# Shaping a nanobody against RsfS

The starting design is a nanobody that rests its CDR2 and CDR3 loops against the strands and neighbouring loops and helices of RsfS, a bacterial ribosomal silencing factor. All structures and outcomes here are computed predictions, untested by experiment.

Target: MNLTLRDTLAVIAEAVSDKKGTEPVFLDLRGVVDYLDVICITSGETSLQNRAVADRVVERLKNCDIIPLSLQGYEDGSWILLDYGAFVVHVMLPELRSFYRLEELWSEGRLITV

Starting nanobody: QVQLQESGGGLVQAGGSLRLSCKASGIILSDYVMTWYRQAPGKERELVALIMIRRYYNTVDSVKGRFTISRDNVQNTVYLEMNNLKPEDTAVYYCNALSLENFPEYWGQGTQVTVSS

Folding the sequences together gives this model.
Amino acid sequence: MNLTLRDTLAVIAEAVSDKKGTEPVFLDLRGVVDYLDVICITSGETSLQNRAVADRVVERLKNCDIIPLSLQGYEDGSWILLDYGAFVVHVMLPELRSFYRLEELWSEGRLITV
Amino acid sequence: QVQLQESGGGLVQAGGSLRLSCKASGIILSDYVMTWYRQAPGKERELVALIMIRRYYNTVDSVKGRFTISRDNVQNTVYLEMNNLKPEDTAVYYCNALSLENFPEYWGQGTQVTVSS
């Protein structure tokens, strides 16, 4: 099954919403850097919620035959990174998200409305 | 015992270049989020560049196009290549390693970069 990038991001956005993840941001980096097409950043209020968001994203993308290359930070749950190669998903507690300011680091990326 | 050791700082004229190194022992750097911070006198410590686990990386706008962060997994070392240096880049530069798995955070002792006009 081959999904477009837009369709893939829609699956992610729905999965995040299903588990009440907050403030999802999708930054389009194509033409800006050569190592990544999209960075997705979202938050949960607790480590438990972060794991639930990550689980749903992995589950929903697996149903589309899209499997992550790696998953890091899951056991702790404060900052989970799902690496799919062409795109990544960060699920972060709000305080860590505010401290590292990933959106500012990749500020040259274009916001995608999903 | 985990140690991060910065080196490569010094005095340089404006427009010049330096390469900072952060060599690690006691950890494998590729398992960590690696960050360079700097702190000028009387200012707060600020993030300069970050390299995520695996290979993706970026720098803040104020140094974009002039600084490059990279990692050598064989040497277990992170670099900050600094080009076209300006007096406002004068600061102590710190290397930081963060694990997402259990959040130990390690800091180097810093290396001084001084850019003369």
């Amino acid at each position: 099954m081959n999904l477009t990038l837009r369709d893939t991001l829609a699956v992610i956005a729905e999965a995040v919403s299903d588990k009440k993840g907050t403030e999802p941001v999708f930054l389009d980096l194509r033409g800006v850097v050569d190592y990544l097409d999209v960075i997705c950043i979202t938050s949960g209020e607790t480590s438990l919620q972060n794991r639930a968001v990550a689980d749903r994203v992995v589950e929903r993308l697996k149903n589309c035959d899209i499997i992550p290359l790696s998953l890091q930070g899951y056991e702790d749950g404060s900052w989970i990174l799902l690496d799919y190669g062409a795109f990544v998903v960060h699920v972060m507690l709000p305080e860590l998200r505010s401290f590292y300011r990933l959106e500012e680091l990749w500020s040259e990326g274009r916001l995608i409305t999903v | 015992q985990v140690q991060l050791q910065e080196s490569g700082g010094g005095l340089v004229q404006a427009g010049g270049s330096l390469r900072l190194s952060c060599k690690a022992s006691g950890i494998i750097l590729s398992d960590y989020v690696m960050t360079w911070y700097r702190q000028a006198p009387g200012k707060e410590r600020e993030l300069v560049a970050l390299i995520m686990i695996r290979r993706y990386y970026n720098t803040v706008d104020s140094v974009k196009g002039r600084f490059t962060i990279s990692r050598d997994n064989v040497q277990n070392t992170v670099y900050l290549e600094m080009n076209n240096l300006k007096p406002e880049d004068t600061a102590v530069y710190y290397c930081n390693a963060l694990s997402l798995e259990n959040f130990p955070e390690y800091w180097g002792q810093g290396t001084q970069v001084t850019v003369s006009s």

Numbering is sequential along each chain, and residues belong to the nanobody unless assigned to the target. In CDR2, Tyr56 nestles among target Tyr35, Leu36, Val88 and Trp106, while CDR3 gathers around target Trp79. Each round alters the best design so far, called the reference.

## The CDR2 and CDR3 contacts

Round 1 combines Y57M in CDR2 with F103N in CDR3 and scores below the reference. Met57 keeps the backbone hydrogen bond to target Tyr35 but loses the ring's packing. Phe103 lay against target Asp76, Ser78, Trp79 and Leu96, whereas polar Asn103 only grazes the first two. Either loss could be responsible.

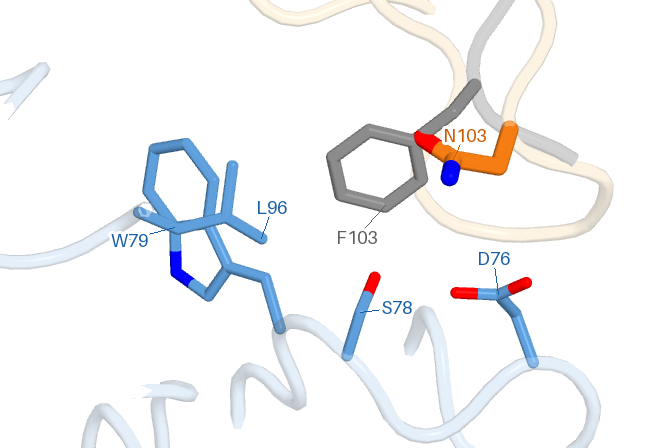
F103N beside target Asp76, Ser78, Trp79 and Leu96, with the old side chain gray, the new one orange and target residues blue. The close-ups each come from a single predicted structure, whose polar contacts are dashed; the discussion ignores those that don't recur across predictions.

Round 2 makes I53T, Y56L and Y57P, giving a far poorer predicted binder. No reliable pose emerges. The changes shrink the side chains facing target Gln72 and the Tyr35 patch, and proline removes a backbone hydrogen bond donor, but their effects cannot be separated.

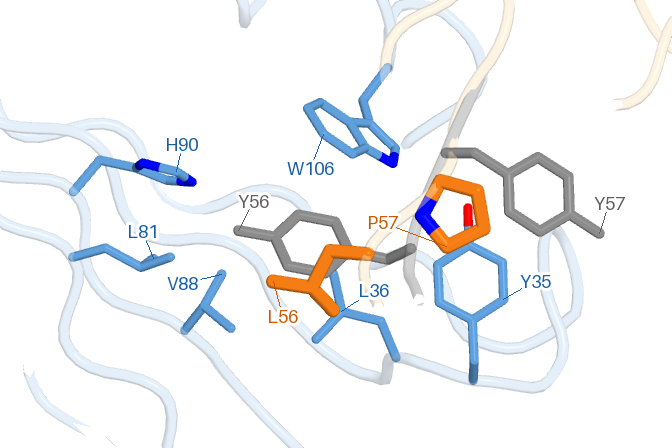
Y56L and Y57P near target Tyr35, Leu36 and Trp106.

With M52L, I53T and E101D, round 3 scores about level with the reference. Leu52 still meets target Trp79, though no longer His90; Thr53 still meets target Gln72; and Asp101 retains the hydrogen bond to the target's Gly73 backbone. Arg54's salt bridge with target Asp83 disappears without evident net cost.

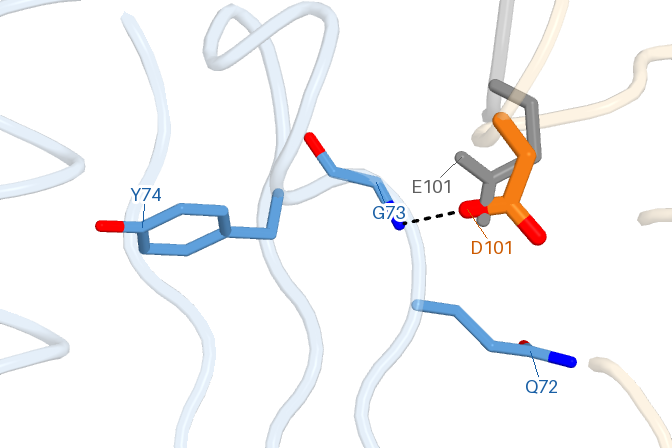
E101D beside target Gln72, Gly73 and Tyr74.

L50S and F103A put round 4 far below the reference. The nanobody's placement becomes uncertain. Leu50 had covered target Tyr100 and Leu105, and Phe103 the patch around target Trp79, so trimming both plausibly removes too much nonpolar surface.

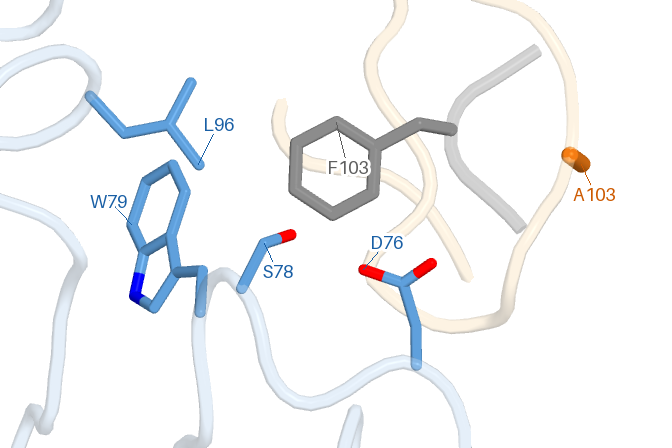
F103A beside target Asp76, Ser78, Trp79 and Leu96.

Round 5 tries M52L, Y57F and L100A and also scores far below the reference. There is no dependable pose to inspect. Since M52L was tolerated in round 3, suspicion falls on shortening Leu100, which leaned on target Trp79, or on removing Tyr57's hydroxyl.

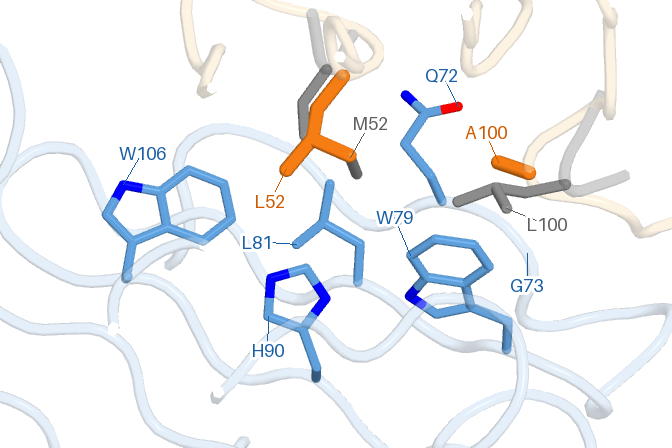
L100A and M52L near target Trp79, Leu81 and His90.

In round 6, L50R alone leaves the score essentially unchanged. Arginine preserves the packing against target Tyr100 and Leu105 and adds a hydrogen bond to that tyrosine's backbone. Its long hydrocarbon stem apparently stands in for leucine.

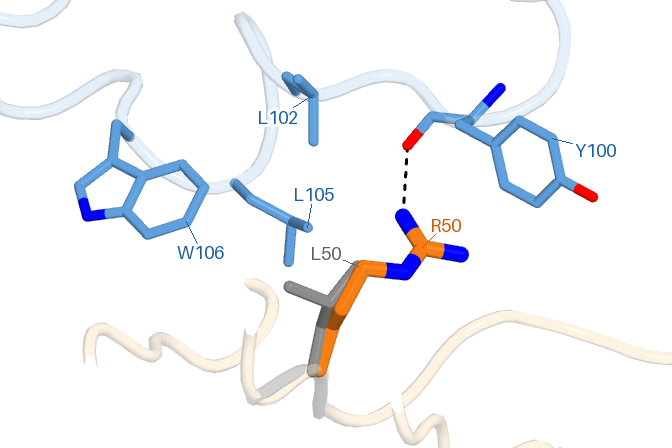
L50R among target Tyr100, Leu102, Leu105 and Trp106.

Round 7, with T59F, L100G and F103E, yields a much poorer predicted binder. It cannot be placed with confidence. Thr59 only brushed target Leu105, but Leu100 and Phe103 both covered target Trp79, a job for which glycine and charged glutamate seem ill suited.

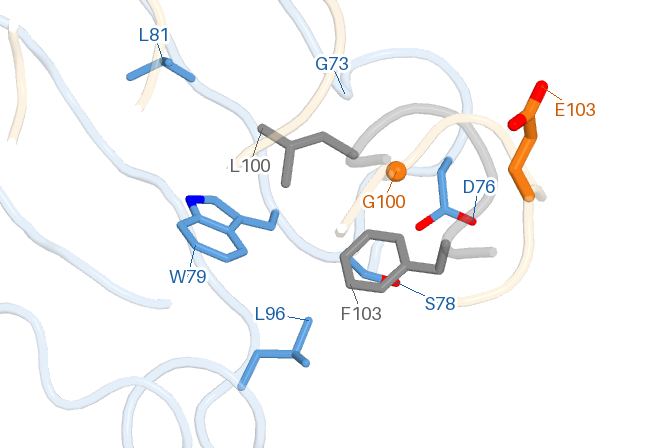
L100G and F103E, laid onto the earlier design's pose, near target Asp76, Trp79 and Leu96.

## Along CDR2

Round 8 pairs Y56L with Y57K and scores below the reference. Leu56 keeps target Tyr35, Leu36 and Trp106 but falls short of Val88. Lys57 holds the backbone hydrogen bond to target Tyr35 without packing against it. Losing the two rings probably leaves this patch less well covered.

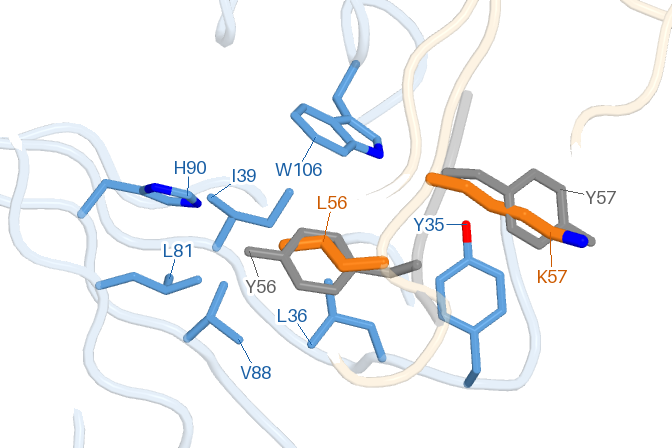
Y56L and Y57K near target Tyr35, Leu36, Val88 and Trp106.

Y56L, Y57P and E101D make round 9 a far poorer predicted binder. As in round 2, which shares the first two changes, the pose is unresolved. Leu56 kept a pose alongside Lys57, so proline's constrained backbone is the likelier source of the extra damage.

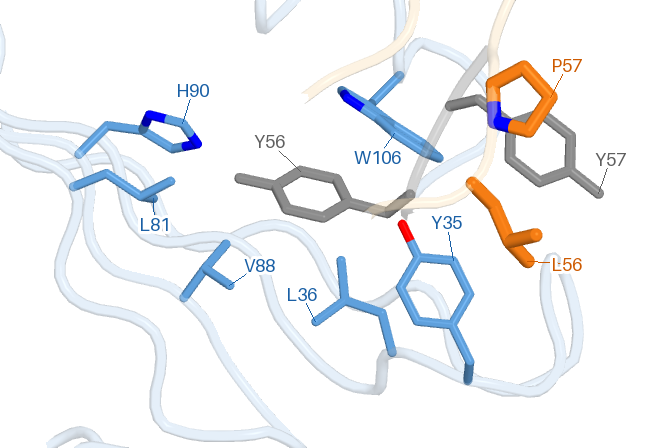
Y56L and Y57P beside target Tyr35, Val88 and His90.

Round 10 changes only L50E and lands far below the reference. No trustworthy pose remains. Leucine and arginine both fit against target Tyr100 and Leu105, which suggests that glutamate offers too little hydrocarbon or brings a negative charge that is costly to bury here.

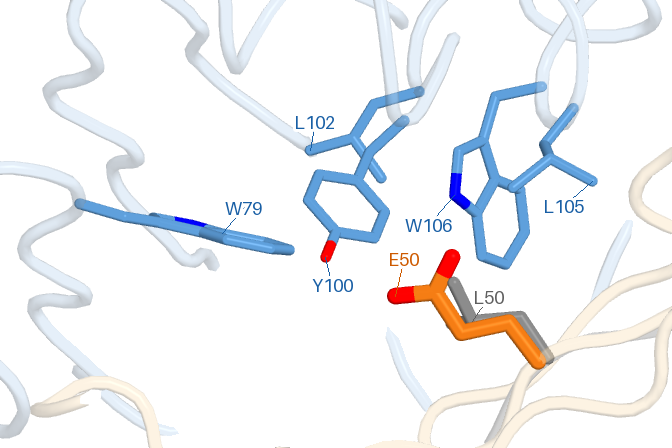
L50E near target Tyr100, Leu105 and Trp106.

R54K, in round 11, scores about the same as the reference. The salt bridge to target Asp83 goes, and lysine finds no lasting partner. As in round 3, the bridge looks dispensable in this design.

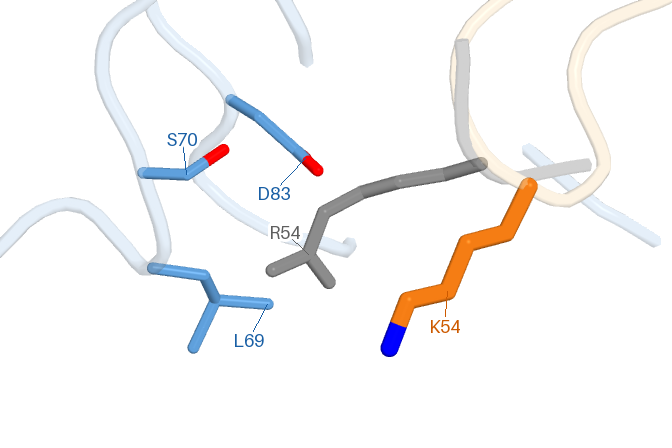
R54K beside target Leu69, Ser70 and Asp83.

Round 12 introduces N58G and scores far above the reference. Asn58 had packed against target Leu105 and Trp106 and hydrogen bonded to the leucine's backbone. Glycine hardly touches either, but its neighbours gain: Thr59 forms a backbone-to-backbone hydrogen bond with target Leu105, Tyr57 a backbone hydrogen bond to target Trp106, and Tyr56 reaches target His90. Removing the side chain seems to let CDR2 settle closer. This design becomes the reference.

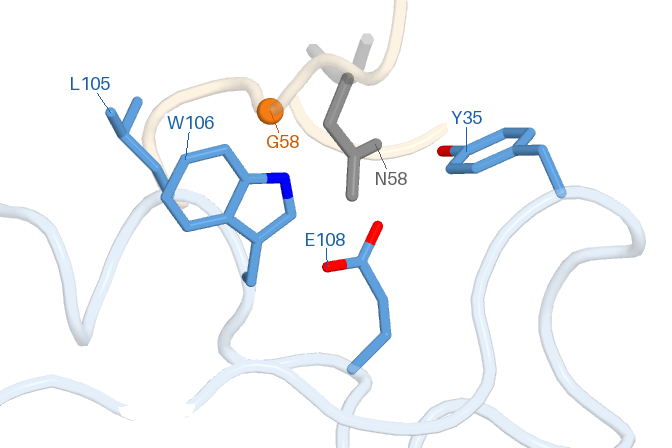
N58G near target Tyr35, Leu105, Trp106 and Glu108.

## Across the target's strands and loops

Round 13 brings M52L, Y57S and F103M, and the result is a better predicted binder. Ser57 gives up ring packing but makes backbone hydrogen bonds to target Tyr35 as well as Trp106. Leu52 only skims target Trp79, His90 and Trp106, where methionine packed, and Met103 keeps just target Asp76. With so much packing lost, the contacts do not fully explain the gain. All three changes are carried forward.

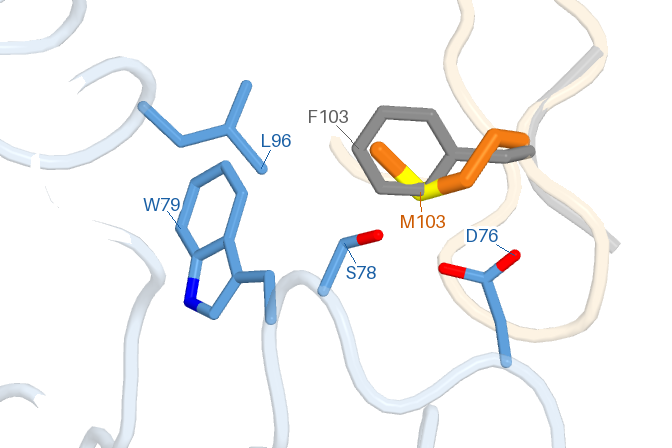
F103M beside target Asp76, Ser78, Trp79 and Leu96.

R54T sends round 14 far below the new reference. Threonine touches target Asp83 but cannot form the salt bridge. Nearby, Ile53 loses target Leu81 and Asp83, and Arg55 loses its salt bridge to target Asp34. Lysine was tolerated earlier without a bridge, so the trouble may be a short, branched, uncharged residue unsettling the loop.

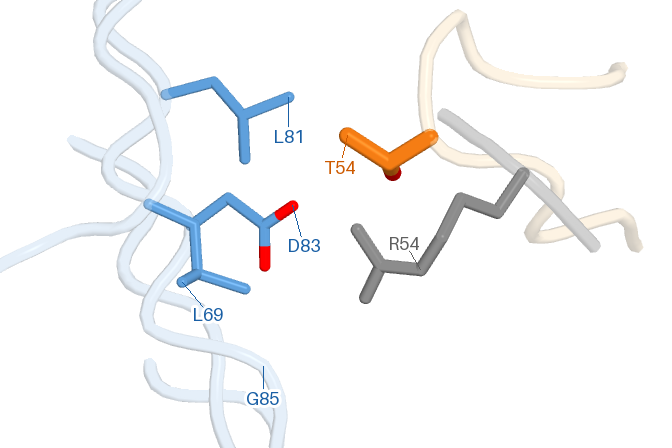
R54T near target Leu69, Leu81 and Asp83.

Round 15 isolates Y56L, which proves a poorer predicted binder. Tyrosine contacted target Tyr35, Leu36, Ile39, Val88, His90 and Trp106, hydrogen bonding to the histidine. Leucine retains only target Leu36 and Trp106, and the backbone bonds from Ser57 to target Tyr35 and Thr59 to target Leu105 vanish. This pocket appears to suit a long aromatic side chain with a polar tip.

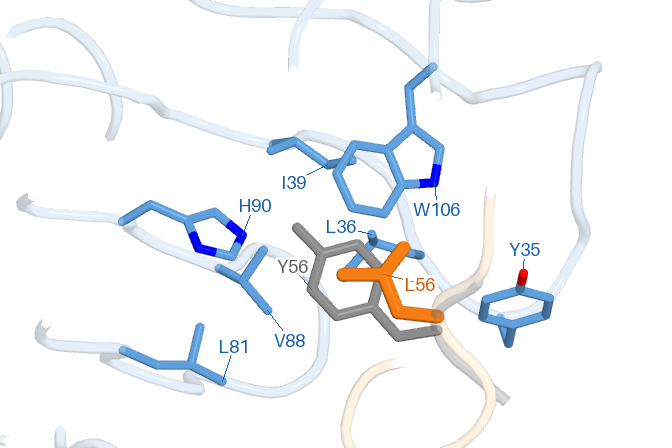
Y56L among target Tyr35, Leu36, Ile39, Val88, His90 and Trp106.

In round 16, the CDR3 changes E101D and P104R score above the reference. Asp101 keeps the hydrogen bond to target Gly73 but drops glutamate's packing on target Gln72, and Met103 leaves target Asp76. Neither proline nor arginine at 104 makes a persistent contact, so the interface offers no clear explanation. Both changes join the reference.

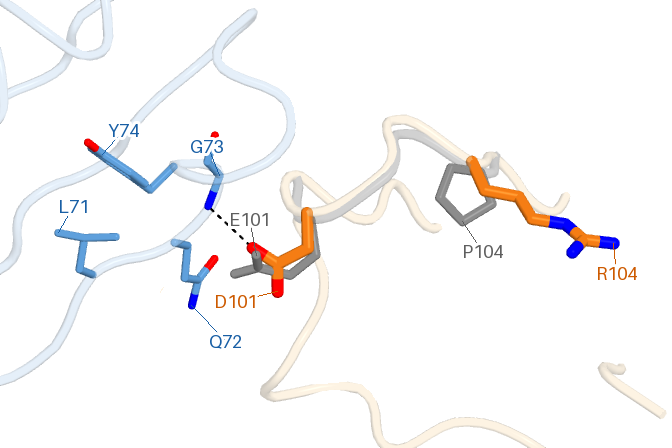
E101D and P104R with target Gln72, Gly73 and Tyr74.

Round 17 combines I53H with L98S and is a far poorer predicted binder. His53 keeps isoleucine's contact with target Asp83, adding a hydrogen bond to it and packing on target Leu81. Ser98, however, loses leucine's hold on target Trp79, and both the Arg55 salt bridge and the Thr59 backbone bond go. These losses seem to outweigh the local gain.

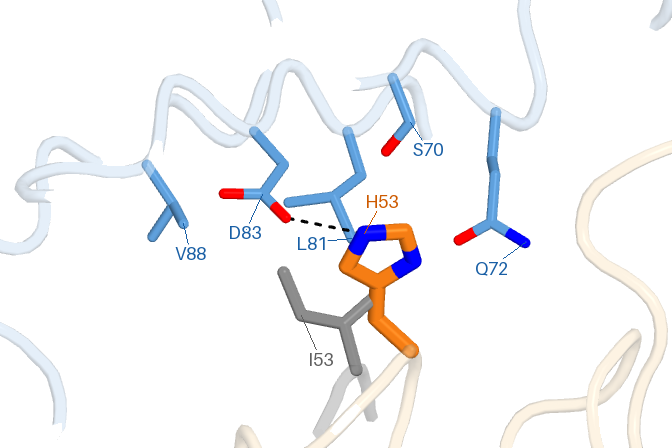
I53H near target Gln72, Leu81 and Asp83.

I53H returns with G58M in round 18, scoring far below the reference. His53 hydrogen bonds to target Ser70 and Asp83, and Met58 packs on target Leu102, Leu105 and Trp106. Yet Leu50 loses target Leu105, and the backbone bonds that arrived with Gly58 disappear. Methionine may wedge the chains apart, though histidine could share the blame.

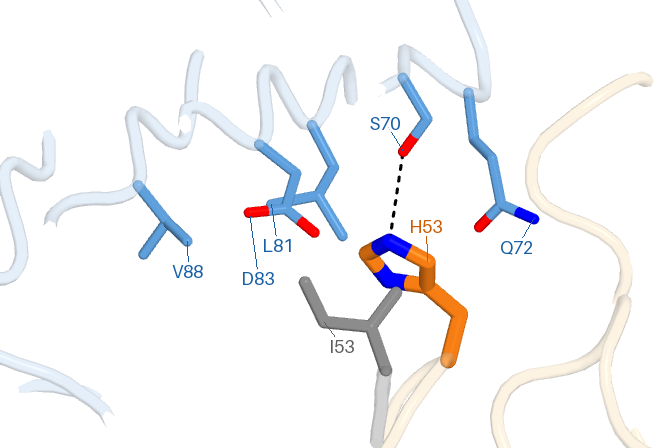
I53H beside target Ser70, Leu81 and Asp83.

Round 19 makes L52Q, Y56E and T59I and scores below the reference. Position 52 trades target Trp106 for His90. Glu56 still hydrogen bonds to that histidine but packs only on target Leu36 and Trp106, while Ile59 lacks the backbone bond to target Leu105. The emptier pocket and lost bond may both contribute.

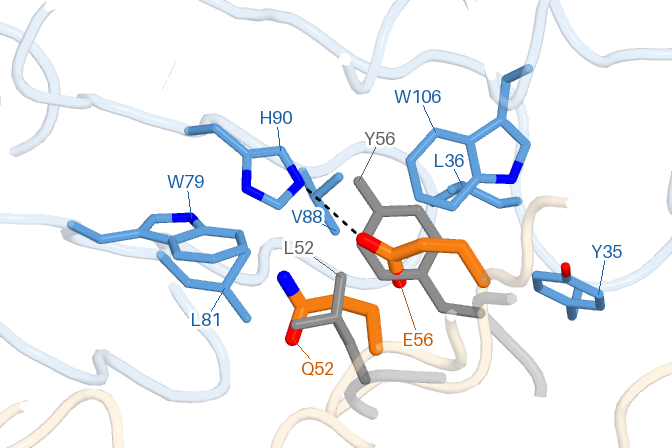
Y56E and L52Q near target Leu36, His90 and Trp106.

## The whole interface

The best design comes from round 16 and carries M52L, Y57S, N58G, E101D, F103M and P104R. It scores far above the start, and its interface is predicted with confidence.

Final nanobody: QVQLQESGGGLVQAGGSLRLSCKASGIILSDYVMTWYRQAPGKERELVALILIRRYSGTVDSVKGRFTISRDNVQNTVYLEMNNLKPEDTAVYYCNALSLDNMREYWGQGTQVTVSS

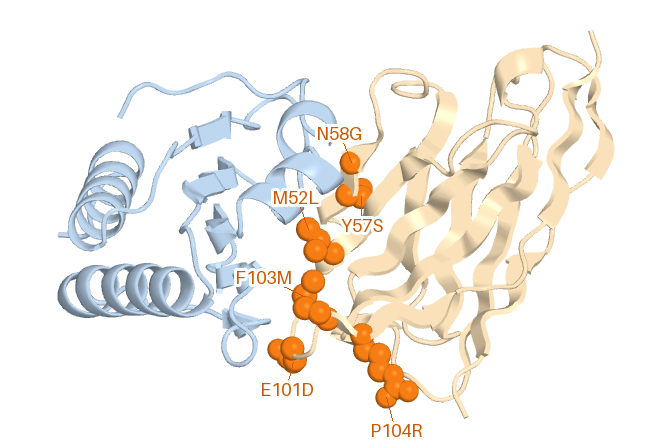
The final complex, with the target pale blue, the nanobody pale orange and side chains that differ from the start as orange spheres.

The predictions favor a CDR2 that lies close against RsfS. Tyrosine at 56 fills the pocket by target His90, and glycine at 58 appears to make room for backbone hydrogen bonds from positions 57 and 59 to target Trp106 and Leu105. Position 57 can be as small as serine. Position 50 suits leucine or arginine against target Tyr100 and Leu105, while long, positive side chains at 54 and 55 complement target Asp83 and Asp34.

In CDR3, the favored design keeps leucines at 98 and 100 on target Trp79, an acidic residue at 101 bonded to target Gly73, and a sizeable nonpolar residue at 103. Single changes argue against glutamate at 50, threonine at 54 and leucine at 56. Combined changes warn, less firmly, against histidine at 53, proline at 57, bulk at 58, and small or polar replacements at 98, 100 and 103.